Q: How does a nanobody grip a site where hydrophobic side chains lie among charged residues and loop backbone that needs hydrogen-bond partners? The target is the antibiotic biosynthesis monooxygenase of Tessaracoccus antarcticus.

Target sequence: MDHMGQRIMGVVTAHVAPEREEEFLAGIREILAGEKPDGFLRYEVLRGRDGLWLIHSVWRDREAMSALRAQGKTPAALMLLDRVGATHSHDLFTIEVST

Starting nanobody: QVQLVESGGGLVQPGGSLRLSCAASGSTSRVLPRGWYRQAPGKQRELVAHIPPSGVTRYADSVKGRFTISRDNAKNTVYLQMNSLKPEDTAVYYCNEVRIEGGGGLFGDAYAYESWGQGTQVTVSS

The predicted pose of the binder on its target:
């Protein structure tokens, strides 16, 4: 009798200058071209107003997401955001309700 | 392992030209924009130019119109054509590459592996 963990959403909020958006999207596509790991469910990269961007990633559970971080390595998304000069923040959420 | 080898530096008079090359060894996979940086003695390393896999190249204001970054994907090589060189361009020039390892997710499953070359000296004597 096994219980599935709650799905986790990682959210990156970023502000990207208009002249850097093409570079940002190209970098996102390079990162996403890799093989999806076990427990990964989906991404959404959302364009908002005034340079706002949201990146949602959804994972089967917290353990699946956490098991993938390697010690001493820089997440590719963070390197990309820094290189395009984006201000950004990161939050984790448990998905309590979805359809 | 990825190794980056710069070449093409040297001593040149003001107004002269040089072409730097940065050849990358190893298997090409996924990369963020490759670039050239420079560091003069006692100064911080600064961006000179970036070339993305696709899209618009980017230059530092101090080199716009004089320097051109380009790439030859068949040779896995990035170039920096430097024209109208000035004494203030004197520095060690480093190429940089960020390779992406791991999965295709954006939150903890893909990693950046940054590589730098050993540097090539450019000296512009007045």
């Amino acid at each position: 009798m096994d219980h599935m963990g709650q799905r986790i959403m990682g959210v990156v909020t970023a502000h990207v200058a208009p002249e850097r958006e093409e570079e940002f999207l190209a970098g996102i596509r390079e990162i996403l071209a890799g093989e999806k790991p076990d427990g990964f469910l989906r991404y959404e990269v959302l364009r908002g107003r005034d340079g706002l961007w949201l990146i949602h990633s959804v994972w089967r559970d917290r353990e699946a997401m956490s098991a993938l971080r390697a010690q001493g390595k820089t997440p590719a998304a963070l390197m990309l955001l820094d290189r395009v000069g984006a201000t950004h923040s990161h939050d984790l959420f448990t998905i309590e309700v979805s359809t | 392992q990825v190794q980056l080898v710069e070449s093409g530096g040297g001593l040149v008079q003001p107004g002269g030209s040089l072409r730097l090359s940065c050849a990358a060894s190893g298997s090409t996979s996924r990369v963020l924009p490759r670039g050239w940086y420079r560091q003069a003695p006692g100064k911080q390393r600064e961006l000179v130019a970036h070339i993305p896999p696709s899209g618009v190249t980017r230059y530092a204001d101090s080199v716009k119109g004089r320097f051109t970054i380009s790439r030859d994907n068949a040779k896995n090589t990035v170039y920096l054509q430097m024209n109208s060189l000035k004494p203030e361009d004197t520095a060690v020039y480093y190429c940089n590459e960020v390779r992406i390892e791991g999965g295709g997710g954006l939150f903890g499953d893909a990693y950046a592996y940054e590589s730098w070359g050993q540097g090539t000296q450019v000296t512009v004597s007045s």

A: The nanobody's CDR3 loop reaches into the hydrophobic patch and hydrogen-bonds to the flanking loops, while CDR1 and CDR2 meet the helices. All structures and binding effects here are predictions, and nothing is measured. Numbering runs sequentially along each chain, without an antibody scheme.

Q: With that nanobody as the baseline, what do the binder substitutions G104Y and Y111N do?

A: G104 makes a backbone hydrogen bond with target E35, and Y111 bonds to the backbone of target L68, R69 and A70. The pair is predicted to destabilize the complex greatly. No reliable binding mode emerges, so the cause is unclear.

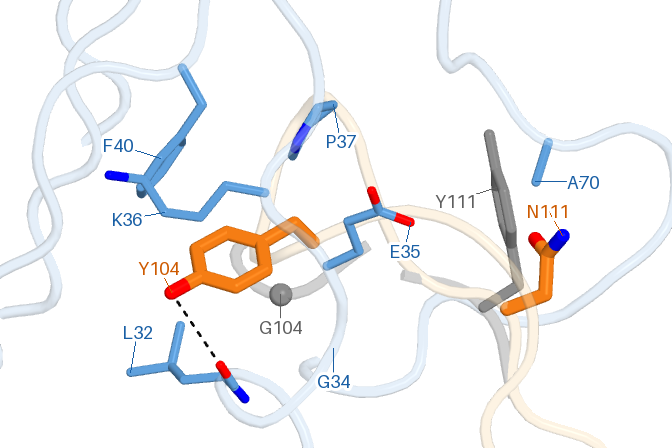
G104Y and Y111N are shown near target E35, P37 and A70, with old side chains gray, new ones orange and target residues blue. In every panel, a dashed line is a polar contact in that particular model; a bond that most other predictions lack is treated as absent in the text.

Q: What about S29F with E101S?

A: S29 only grazes target E30, and E101 has no consistent partner. This variant is predicted to be strongly destabilizing. It has no dependable placement on the target, which those sparse contacts don't explain.

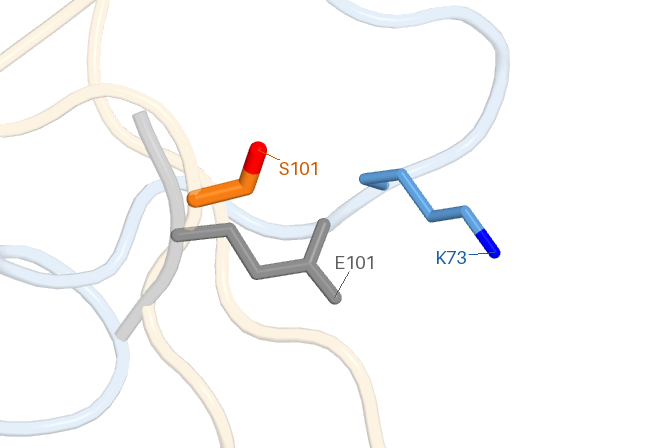
E101S is shown with target K73.

Q: And P33A?

A: P33, in CDR1, rests on target E23, and its backbone bonds to target R83. Alanine is predicted to stabilize the complex and joins the baseline. It only brushes R83, but binder P52 and S54 now meet target E23 and E22, respectively. Removing the ring may let CDR2 settle against that helix.

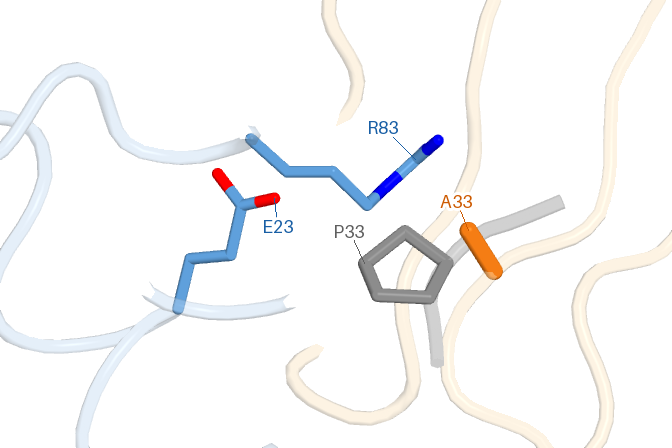
P33A is shown with target E23 and R83.

Q: How does Y111E fare?

A: Y111 now bonds to the backbone of target R69 and lies against K73 and T74. Glutamate is predicted to destabilize the complex. It forms a salt bridge with target K73, which apparently cannot replace the ring's packing and hydrogen bond.

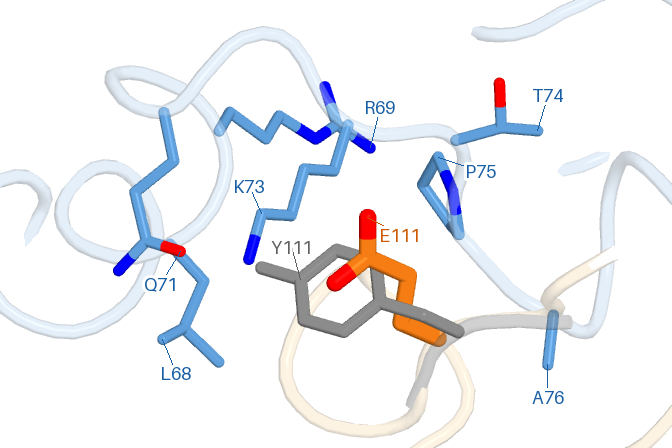
Y111E appears beside target R69, K73 and T74.

Q: What about L32I with Y111R?

A: Binder L32 touches target G27, M79 and L80, while Y111 lies along the target's K73 loop. Strong destabilization is predicted. Isoleucine loses M79, and arginine sits close to the similarly positive K73, so poorer packing and repulsion may both contribute.

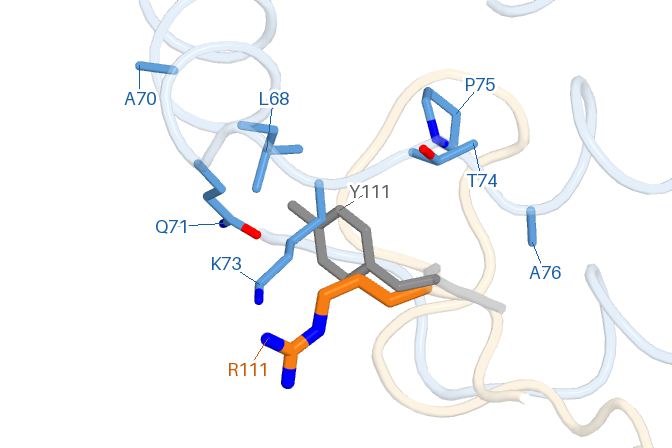
Y111R appears beside target A70, K73 and T74.

Q: And L32E with G103V?

A: Binder L32 covers that same nonpolar patch, and G103 skims target I31, G34 and E35. The variant is predicted to destabilize the complex severely, with no convincing bound structure. Burying a charge could be costly, though valine may share responsibility.

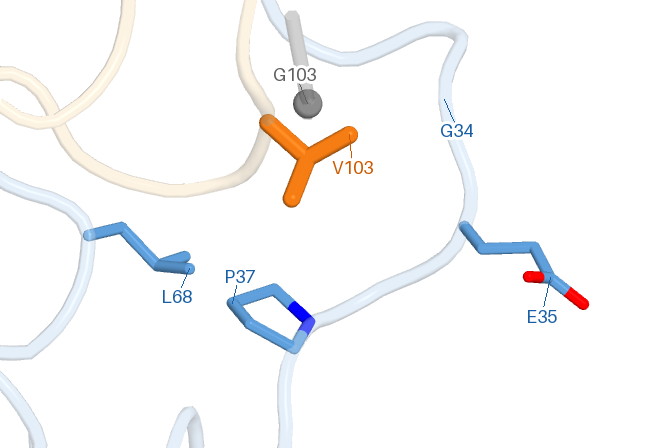
G103V is drawn with target G34, E35 and P37.

Q: What happens with R30Y and F107W?

A: Binder R30 hydrogen-bonds to the backbone of target E30 and I31, and F107 contacts target V12. The prediction is a much less stable complex, without a trustworthy arrangement. Lost arginine bonds or an oversized tryptophan could account for it.

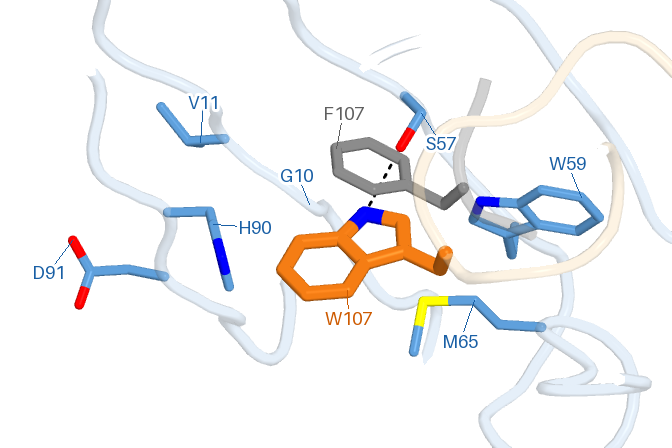
F107W is drawn with target G10, W59, M65 and H90.

Q: How about G103N with L106N?

A: G103 lightly touches the target around G34, and L106 nestles against target I31 and L32. Together they are predicted to destabilize the complex. N103 meets target P37 and N106 meets target W59, but a polar amide probably suits this hydrophobic area less well than leucine.

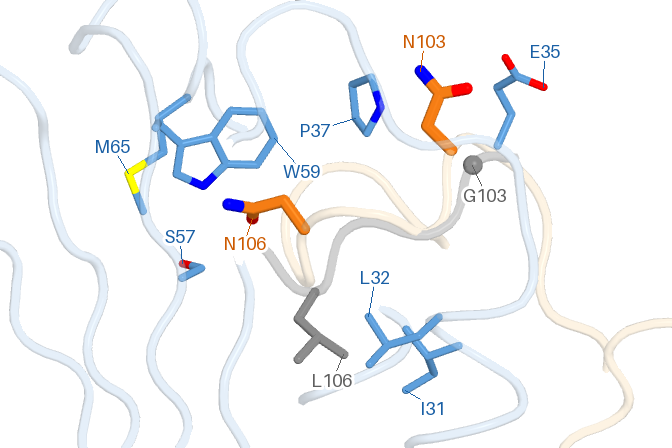
L106N and G103N appear with target I31, L32, P37 and W59.

Q: And S54Q with Y111Q?

A: S54, in CDR2, touches target E22, and Y111 holds target R69, K73 and T74. Destabilization is predicted. Q54 only skims target E23 and A26, while Q111 keeps just K73, suggesting a looser fit at either position.

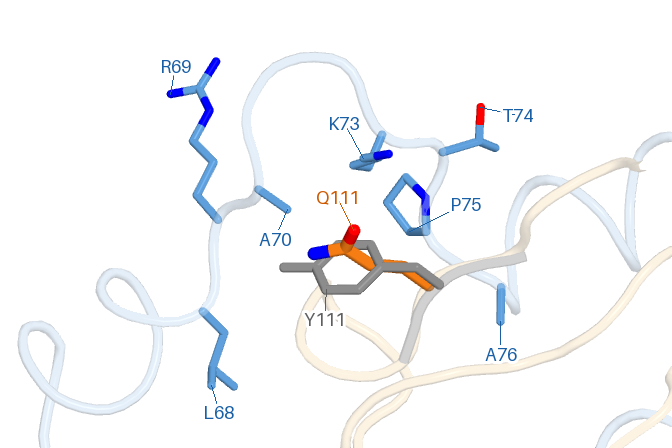
Y111Q is shown near target R69, K73 and T74.

Q: What do V98I and G104S do?

A: In CDR3, V98 scarcely reaches target M79 and R83, and G104 has its backbone bond to target E35. The pair is predicted to stabilize the complex, and both enter the baseline. I98 now presses against M79 and R83. S104 keeps the original bond, adds a side-chain bond to the E35 backbone, and contacts target L32 and G34. Either small addition may fill a gap, but their effects cannot be separated.

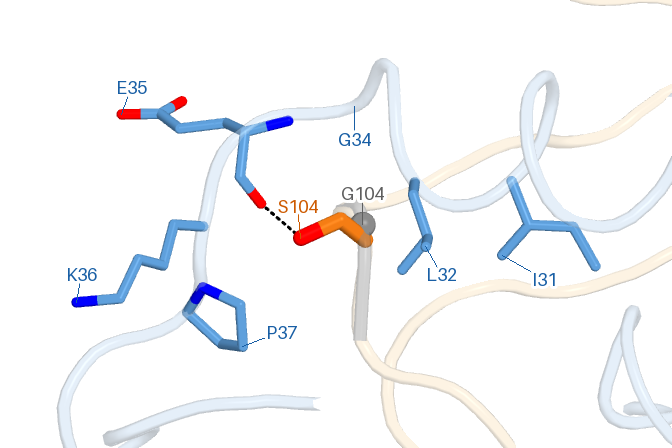
G104S is shown near target L32, G34 and E35.

Q: What about S104F with Y111D?

A: S104 holds the backbone of target E35, and Y111 now leans on target A70 and K73. This is predicted to destabilize the complex greatly. F104 spreads onto target K36, P37 and F40 but loses the E35 hydrogen bonds, and D111 retains only K73. The wider contact seemingly fails to repay those losses.

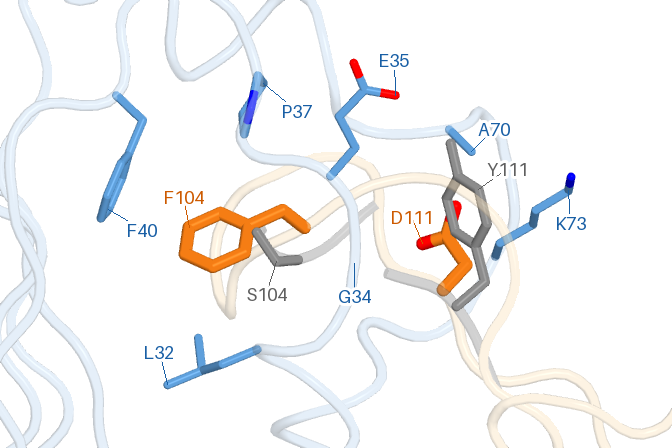
S104F and Y111D appear with target E35, F40, A70 and K73.

Q: And R30K alone?

A: Binder R30 bonds to the backbone of target E30 and I31 and lies over target A33 and G34. Lysine is predicted to be strongly destabilizing, leaving no reliable bound structure. Since the charge is unchanged, arginine's flat, hydrogen-donating guanidinium group probably matters at this helix end.

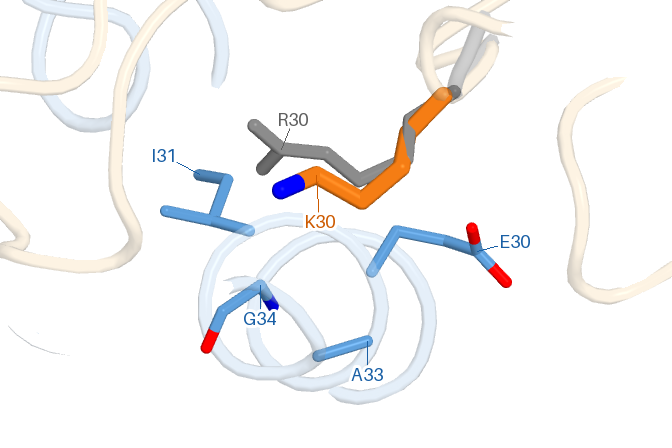
R30K is drawn with target E30, I31, A33 and G34.

Q: How does G103K with G105N fare?

A: G103 grazes target I31, G34 and E35, and G105 grazes target P37. The variant is predicted to destabilize the complex. Both new side chains contact P37, and N105 bonds to target Y43. However, binder S104 loses its side-chain bond to E35, and binder F107 leaves target A77 and L78. The glycines may allow a better loop shape.

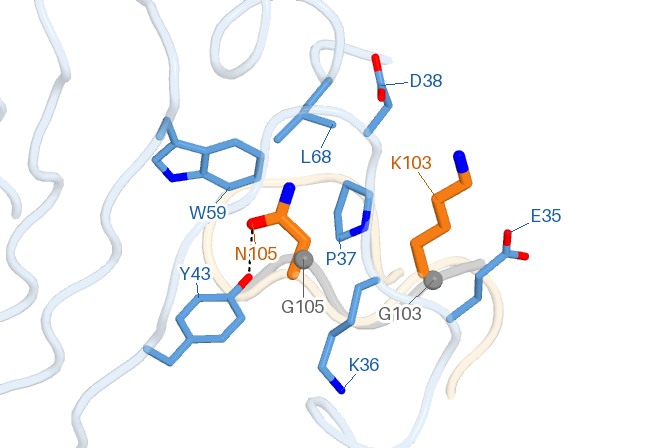
G105N and G103K are drawn with target E35, P37, Y43 and W59.

Q: What does A33P do on this baseline?

A: Binder A33 makes only glancing contact with target R83. Restoring proline is predicted to destabilize the complex. It regains target E23 and the R83 bond, but binder P52 and P53 lose target E23 and E30. This again suggests that proline here hinders CDR2.

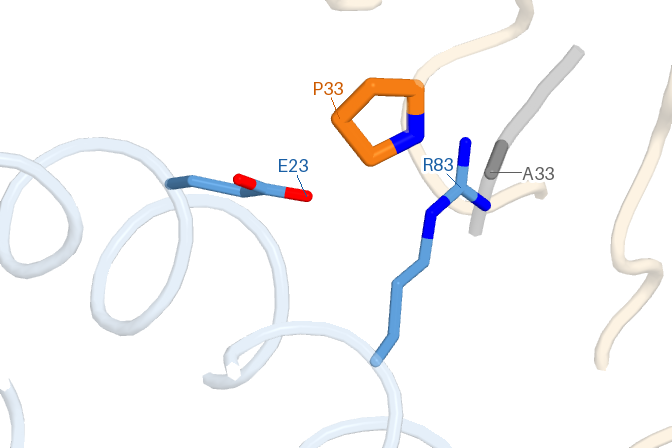
A33P appears beside target E23 and R83.

Q: And I98V with S104Y?

A: I98 sits against target M79 and R83, and S104 bonds to target E35. A large destabilization is predicted. Valine hardly reaches its partners, while tyrosine, like phenylalanine, covers more of the target loop without the E35 bonds. Either loss could matter.

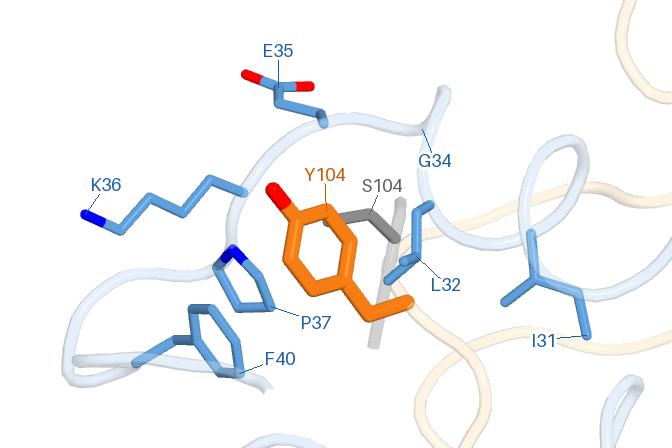
S104Y appears beside target E35, P37 and F40.

Q: What about I100F?

A: I100, in CDR3, fits against target E30, I31 and A76. Phenylalanine is predicted to destabilize the complex sharply. It keeps I31 and A76, but binder R30 loses its I31 bond and its contact with target A33 and G34. The ring probably displaces that arginine.

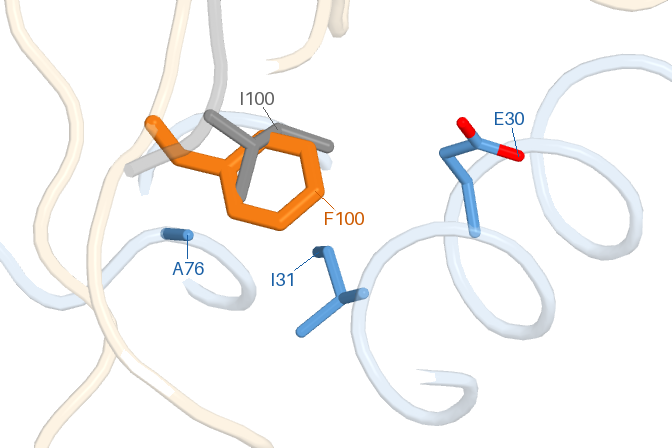
I100F is shown with target E30, I31 and A76.

Q: And P52F with F107L?

A: P52 touches target E23, and F107 contacts target V12, A77, L78, L81 and H90. The pair is predicted to stabilize the complex, and both are kept. F52 extends across target E23, A26, G27 and L80, while L107 sits among target G10, V12, P75 and L78. The small A26 and G27 plausibly leave room for a ring, and leucine may fit its pocket better, but neither substitution is tested alone.

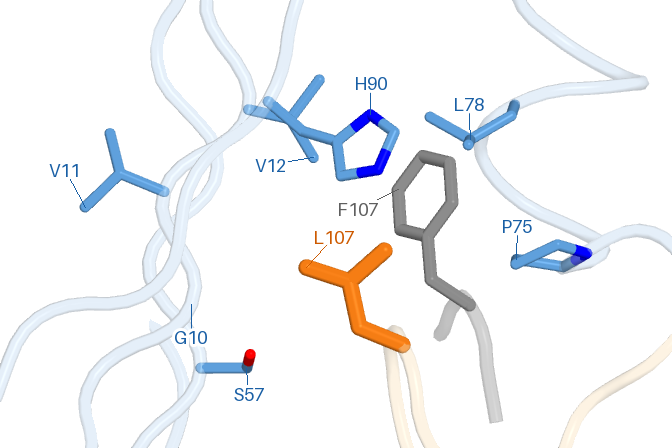
F107L is shown with target G10, V12, P75 and L78.

Q: Which design comes out best overall?

A: That last variant, carrying P33A, P52F, V98I, G104S and F107L. It is predicted to form a far more stable complex than the starting nanobody, with a confidently modelled interface.

Final nanobody: QVQLVESGGGLVQPGGSLRLSCAASGSTSRVLARGWYRQAPGKQRELVAHIFPSGVTRYADSVKGRFTISRDNAKNTVYLQMNSLKPEDTAVYYCNEIRIEGGSGLLGDAYAYESWGQGTQVTVSS

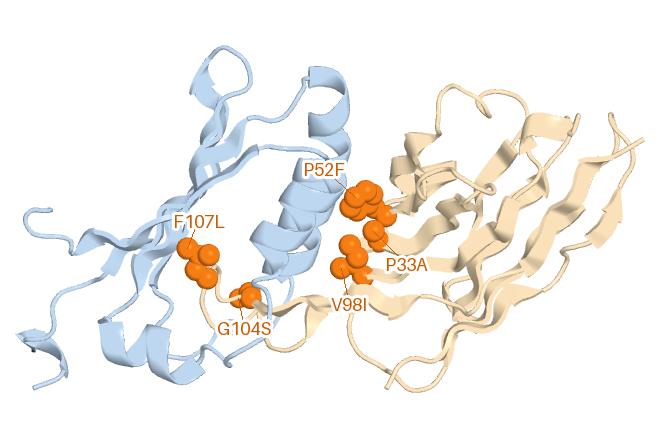
The whole complex shows the target in pale blue, the binder in pale orange and the changed side chains as orange spheres.

Q: So what does this target want from a binder?

A: The predictions favor hydrogen bonds to the target's backbone around closely fitted hydrophobic side chains. Binder R30 bonds to target E30 and I31, a small serine at 104 to target E35, and the backbones of binder A110 and A112 to target A76 and T74. Binder Y37, H50, N96 and E114 give target R83 polar partners.

For packing, they favor a binder with leucine at 32, 106 and 107, isoleucine at 98 and 100, phenylalanine at 52 and tyrosine at 111, along with alanine at 33 and glycine at 103 and 105. The preferences at 30, 33, 100 and 111 rest on single substitutions, while the others come from pairs and are less certain.

They disfavor replacing binder R30 or Y111, proline at 33, aromatic rings at 100 or 104, and polar side chains at 32 or 106. Above all, they argue against bulk that costs hydrogen bonds to the target's backbone.